Reading the interface of a minibinder against an Xcc1710-like protein

The target is an Xcc1710-like domain-containing protein from Coxiellaceae: MLLTENIGVGNYRIQSYDSKSVLINETLYTSSVVVFPSVLIENWGPKSLEDIKIRHFRSIFSLNPETIILGTGRKFSFLDPEKLELLLQQKIGIECMDTGAACRTYSALNSQGRRVAAALII

The starting binder is a 78-residue minibinder: ERERLSEEQYKELYRLLYRLAKQFPDYDYSYASRKLFRAKSPEEFLKEAFGDDPFSSFFEAALGMSPEEFIEKLKALR

This is the structural model for those sequences.
């Protein structure tokens, strides 16, 4: 195995999702996670959209993603507009979608080399 | 010139969708939310998300103003 072929293998990829779990780099996660190409936050904390507080996004801001893809759970829901507005002040885009859609969007953008963070409510 | 929603226009349209979801929770707003994120103007968004005709009274009931009045209000935002 050549060293140059192994550069970039440390990329976190979402392999599958069902409503109870997400498979990331062959490990199954059953609680909410943040997935970024170089970082995985396994115990993100929120169990539902209503549990999200601004502090939950602070660790994601340090990753400086192009966009945060917020997976809102089994069904699409809007993040509270007041929380959305505070996040927009950080100049990082945020898009809400159900968690299944978020997994598919992360996989597509990640395969293109885009620096996106998937914050997944599970 | 670049055609994009201003941050203030985006916030107001997001608040619209949030209010609609509270009042009419049985609709699937995921399509409208995706269109909002990509919209170039308030007019484009409203047409794509709600069409020209079937939602005019629904829109007025939710906002208390006509679509035209709302668009003019959004155009005044920077």
């Amino acid at each position: 195995m050549l060293l140059t072929e192994n550069i970039g293998v440390g990329n976190y990829r979402i392999q599958s999702y069902d409503s109870k779990s997400v498979l990331i780099n062959e490990t199954l996660y059953t609680s909410s996670v943040v997935v970024f190409p170089s970082v995985l936050i396994e115990n993100w904390g929120p169990k539902s959209l209503e549990d999200i507080k601004i502090r939950h996004f602070r660790s994601i801001f340090s990753l400086n993603p192009e966009t945060i893809i917020l997976g809102t759970g089994r069904k699409f829901s809007f993040l509270d507009p007041e929380k959305l507005e505070l996040l927009l002040q950080q100049k990082i885009g945020i898009e809400c979608m159900d968690t299944g859609a978020a997994c598919r969007t992360y996989s597509a953008l990640n395969s293109q080399g885009r620096r996106v963070a998937a914050a997944l409510i599970i | 010139e670049r055609e994009r929603l201003s941050e203030e226009q985006y916030k107001e349209l997001y608040r619209l969708l949030y209010r609609l979801a509270k009042q009419f929770p049985d609709y699937d707003y995921s399509y409208a939310s995706r269109k909002l994120f990509r919209a170039k103007s308030p007019e484009e968004f409203l047409k794509e998300a709600f069409g020209d005709d079937p939602f005019s009274s629904f829109f007025e009931a939710a906002l208390g103003m006509s679509p035209e009045e709302f668009i003019e209000k959004l155009k005044a935002l920077r």

The target site runs from loop residues F76, F78, L79 and D80 through helical P81, L84, E85 and L88 to strand residues T67, I94, E95 and C96. The binder meets it with its first two helices. All structures and outcomes here are computed predictions, unverified by measurement. Each candidate mutates the running best, initially the starting binder, and is compared with it.

Problem. In E7L+R15F+A21V+S33D, the original residues touch target L88, P81 and E85, F78, and F76, respectively. Is this candidate predicted to bind worse?

Solution. Yes, far worse, and no reliable pose emerges. Losing R15's salt bridge to target E85 may contribute, though the mutations cannot be judged separately.

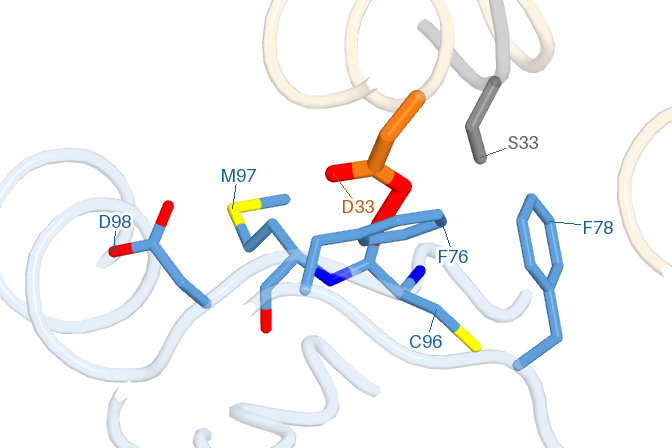
S33D near target F76, F78 and C96, with the old side chain gray, the new one orange and target residues blue. The close-ups each come from a single predicted structure, whose polar contacts are dashed; a bond that most other predictions lack is treated as absent in the text.

Problem. Y10V+Y14L+R15K+L17Y changes residues contacting target F78, P81, L84, E85 and L88. True or false: this costs predicted binding.

Solution. True, a great deal; the binder's placement becomes uncertain. Leucine cannot reproduce Y14's hydrogen bond to the target L79 backbone, a plausible cause.

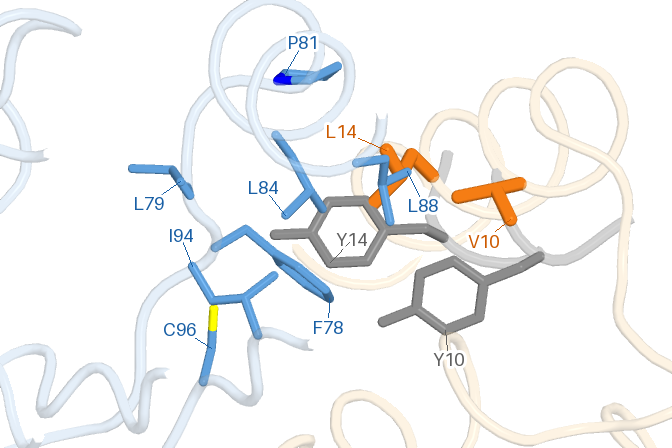
Y14L and Y10V with target F78, L79, P81, L84 and L88.

Problem. K11N+Y18S replaces a lysine against target E85 and L88 and a tyrosine against target F78, D80 and P81. Is modelled binding stronger or weaker?

Solution. Much weaker, without a dependable pose. Both replacements are shorter and polar, probably leaving greasy target surface uncovered.

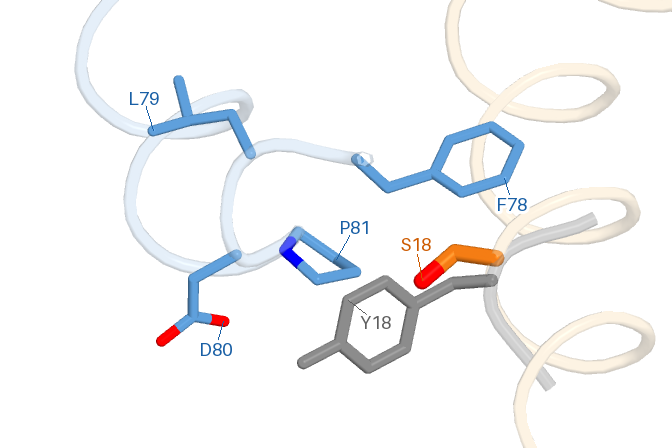
Y18S with target F78, L79, D80 and P81.

Problem. E7L+Y14L+R34L+F37W alters contacts with target L88, the F78–L84 stretch, E95 (only grazed), and T67, I94 and E95, respectively. How does its predicted affinity compare?

Solution. It falls far short, with no settled pose. Y14's ring is again missing, and tryptophan may crowd the target strands.

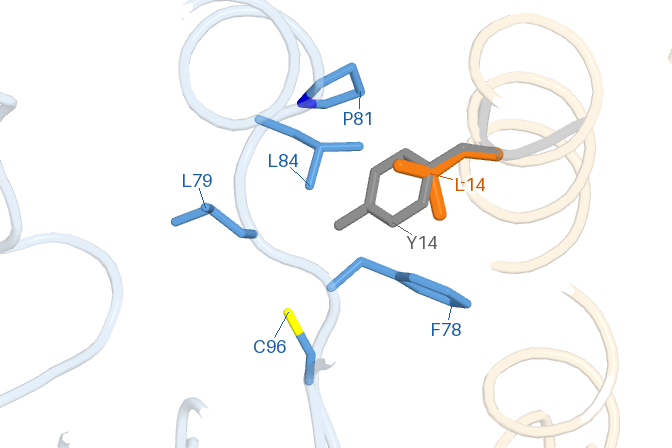
Y14L overlaid on the earlier pose, with target F78, L79, P81 and L84.

Problem. K11H+R15L+Y18I+Y29N changes three residues along target F78–L88, plus Y29, which rests against target F76 and F78. What does it do to predicted binding?

Solution. It weakens binding sharply and leaves the pose unresolved. Two aromatic rings and the salt-bridging arginine disappear together, and any could matter.

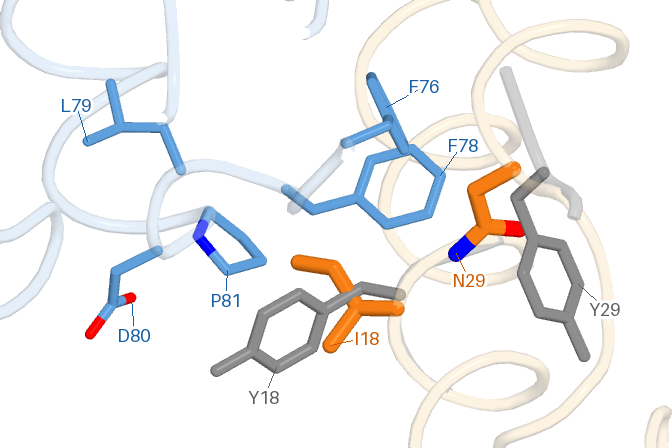
Y18I and Y29N overlaid on the earlier pose, with target F76, F78 and P81.

Problem. In K11D+L17I+S33K+F37L, the old side chains meet target E85 and L88, F78, F76, and the strands, respectively. Is the candidate worse in the model?

Solution. Yes, by far, with no trustworthy complex. Aspartate beside target E85 could be repelled, among other possible causes.

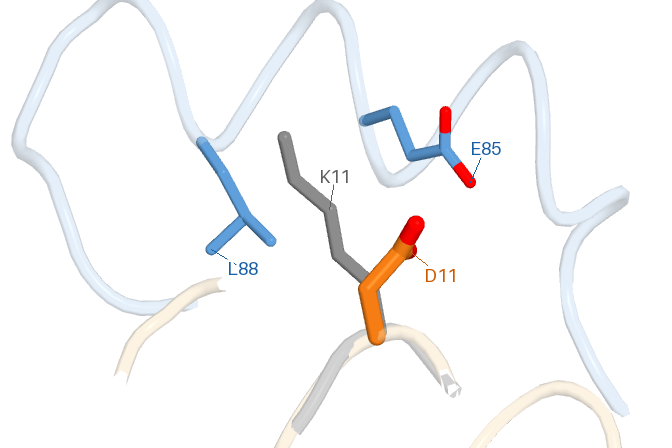
K11D overlaid on the earlier pose, with target E85 and L88.

Problem. Y10G+Y14K+R15W+A21L changes first-helix residues touching target F78, L79, P81, L84, E85 and L88. True or false: predicted binding suffers.

Solution. True, severely, and docking is uncertain. Glycine tends to destabilize helices, while lysine puts charge where Y14 covered nonpolar surface.

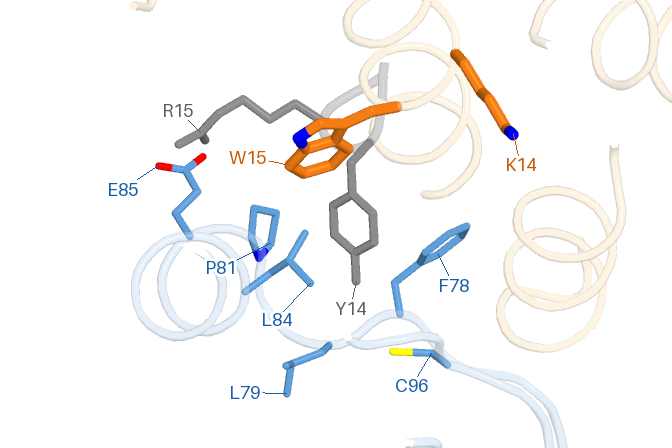
R15W and Y14K overlaid on the earlier pose, with target F78, P81, L84 and E85.

Problem. K11H+Y29N revisits two earlier mutations, at residues contacting target E85 and L88, and F76 and F78. Is computed binding stronger or weaker?

Solution. Much weaker, again without a convincing pose. This pair suffices even with R15 and Y18 intact, perhaps because asparagine cannot cover the target's two phenylalanines.

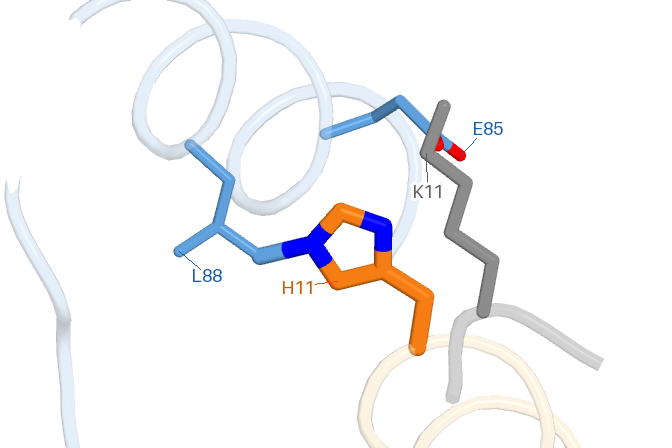
K11H with target E85 and L88.

Problem. In R15H+L17A+S33R+R34M, the original residues touch target P81 and E85, F78, F76, and, marginally, E95. How does the predicted affinity compare?

Solution. It is far lower, and the pose is unreliable. Alanine probably covers less of target F78, and arginine may be too long for binder position 33.

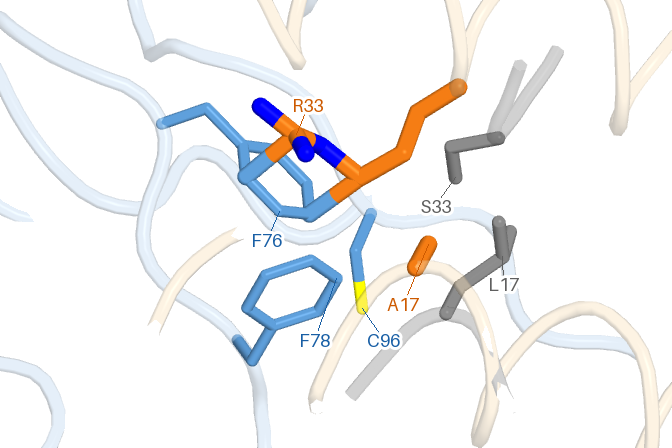
S33R and L17A with target F76, F78 and C96.

Problem. K11Y+Y18V+S30M+R34K replaces residues beside target E85 and L88, F78 through P81, F76, and E95, respectively. What happens to modelled binding?

Solution. It drops steeply, with no clear placement. Valine lacks Y18's reach and favors helices poorly, although the other mutations could also be responsible.

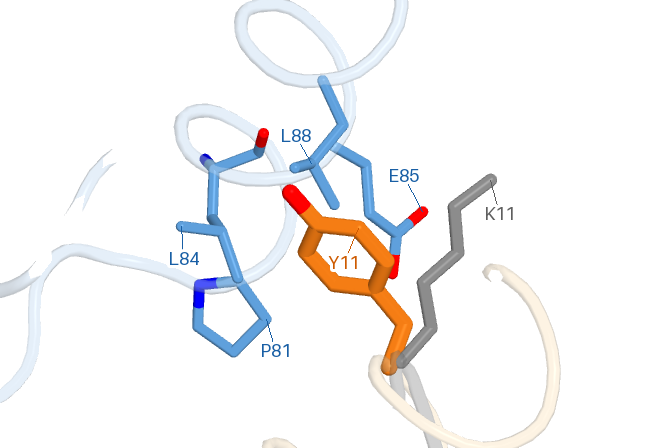
K11Y overlaid on the earlier pose, with target P81, L84, E85 and L88.

Problem. K11E+R15Y+Y18F+F37I changes both basic residues facing target E85, the tyrosine over target F78 and P81, and the phenylalanine on the target strands. Is it predicted to bind worse?

Solution. Yes, far worse, with the pose in doubt. Two positive charges near target E85 give way to one negative charge, a likely electrostatic penalty.

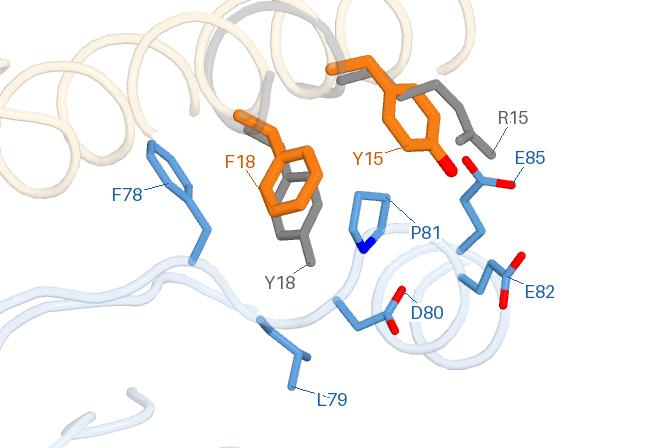
Y18F and R15Y overlaid on the earlier pose, with target F78, P81 and E85.

Problem. K11I+S33N replaces the lysine against target E85 and L88 and the serine against target F76. True or false: this costs predicted binding.

Solution. False; it gains, and becomes the running best. I11 keeps both contacts, while N33 also reaches target F78 and hydrogen-bonds to the target C96 backbone. Isoleucine plausibly suits the nonpolar surroundings, and asparagine offers a compact, neutral hydrogen-bond partner. Neither is tested alone.

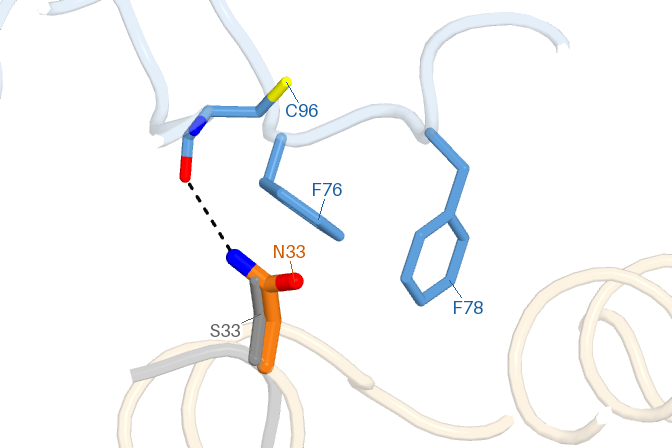
S33N with target F76, F78 and C96.

Problem. In E3I+F24Y+F37Y+D53E, only F37 starts with steady contacts, to target I94 and E95. Is predicted binding stronger or weaker?

Solution. Stronger, so all four mutations carry forward. Y37 keeps those contacts, and the other three positions still make none. The backbone of binder E1 gains a hydrogen bond to target T67, but the contacts do not reveal which mutation helps.

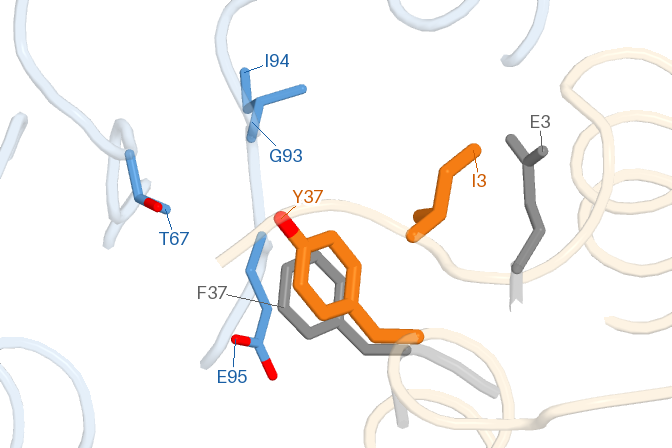
F37Y and E3I with target T67, I94 and E95.

Problem. In E1V+E7D+L17V+R38I, E1 bonds to target T67, E7 brushes target L88, L17 touches target F78, and R38 forms a salt bridge with target E95. How does the modelled affinity compare?

Solution. It falls far short, and the running best stands. V17 still touches target F78, but V1, D7 and I38 have no lasting contacts. Binder Y29 loses target F76, and binder Y37 loses target I94 while gaining a hydrogen bond to the target C96 backbone. The missing salt bridge is one likely contributor.

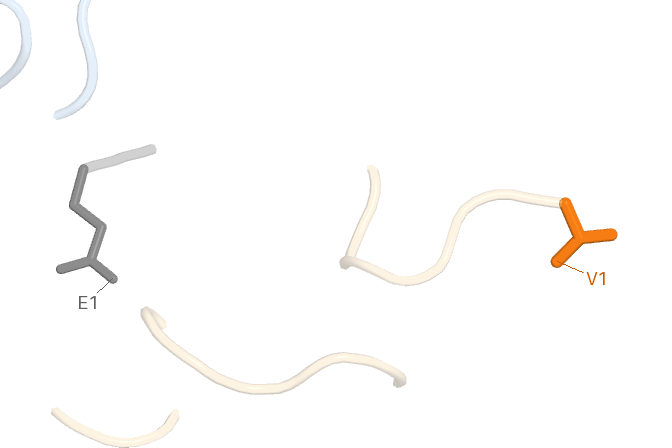
E1V, with the old binder overlaid on the new pose and no target residue near enough to draw.

Problem. In E7L+F50K+L63V+I71L, E7 brushes target L88, while the others lie in later helices without steady target contact. What does this do to predicted binding?

Solution. It strengthens binding, giving a new running best. Binder L7 and I3 now rest against target L88, and binder Y37 hydrogen-bonds to target T67. Binder E1 loses its bond, and I11 leaves target L88. Leucine against leucine is a sensible match, but E7L also appears in two much weaker candidates, and the distant mutations may act indirectly.

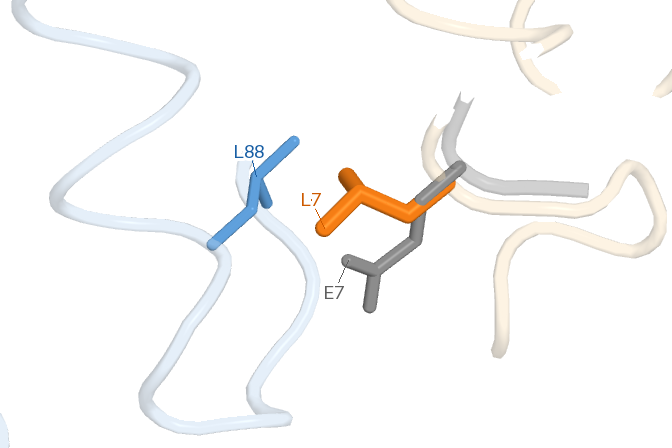
E7L with target L88.

Problem. L7M+R15K+Y18L+Y37V changes residues contacting target L88, P81 and E85, F78 and P81, and T67, I94 and E95, respectively. Is it predicted to bind worse?

Solution. Yes, and it is set aside. M7 adds target Q89 and L18 keeps its contacts, but K15 lacks the salt bridge and V37 retains only target E95. Binder I3 loses target L88, and N33 loses target F78. Shorter side chains at 15 and 37 probably cannot reach their polar partners.

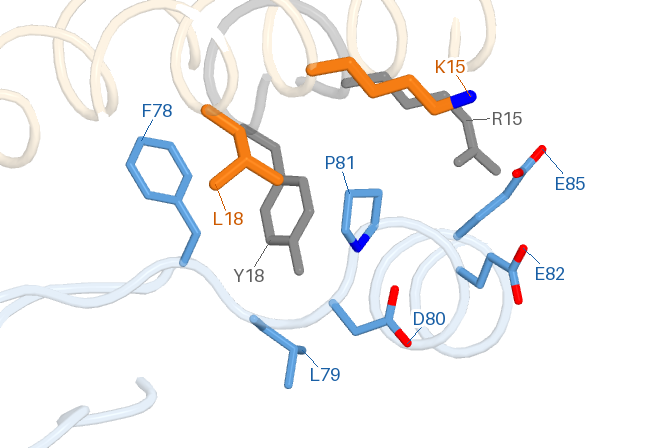
Y18L and R15K with target F78, P81 and E85.

The overall best carries E3I+E7L+K11I+F24Y+S33N+F37Y+F50K+D53E+L63V+I71L. It is predicted to bind far better than the start, with a confidently modelled interface: ERIRLSLEQYIELYRLLYRLAKQYPDYDYSYANRKLYRAKSPEEFLKEAKGDEPFSSFFEAAVGMSPEEFLEKLKALR

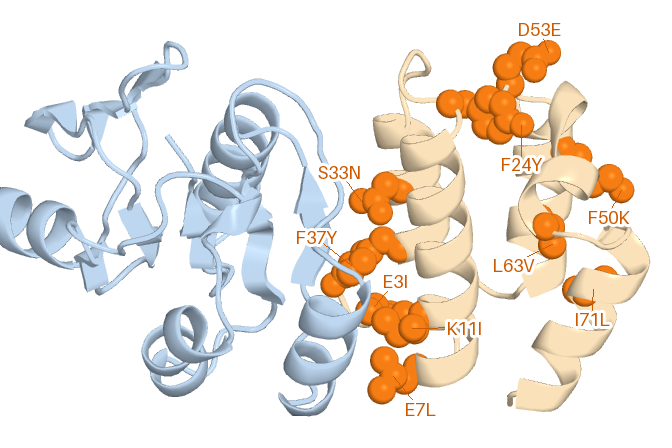
The final complex, target pale blue and binder pale orange, with side chains changed from the start as orange spheres.

The predictions favor broad nonpolar coverage of this target. Binder Y14, L17, Y18, A21 and Y29 surround target F78, while Y29, S30 and N33 meet target F76. Binder I3, L7 and Y10 cover target L88, and I11 lies against target L84 and E85.

They also favor well-placed polar groups: binder Y14 and N33 for the target L79 and C96 backbones, Y37 for target T67, and arginines at binder 15 and 38 for target E85 and E95. They argue against shrinking the interface aromatics, replacing those arginines, or placing acids at binder 11 or charges at 33. Because every candidate combines mutations, these individual preferences remain inferences.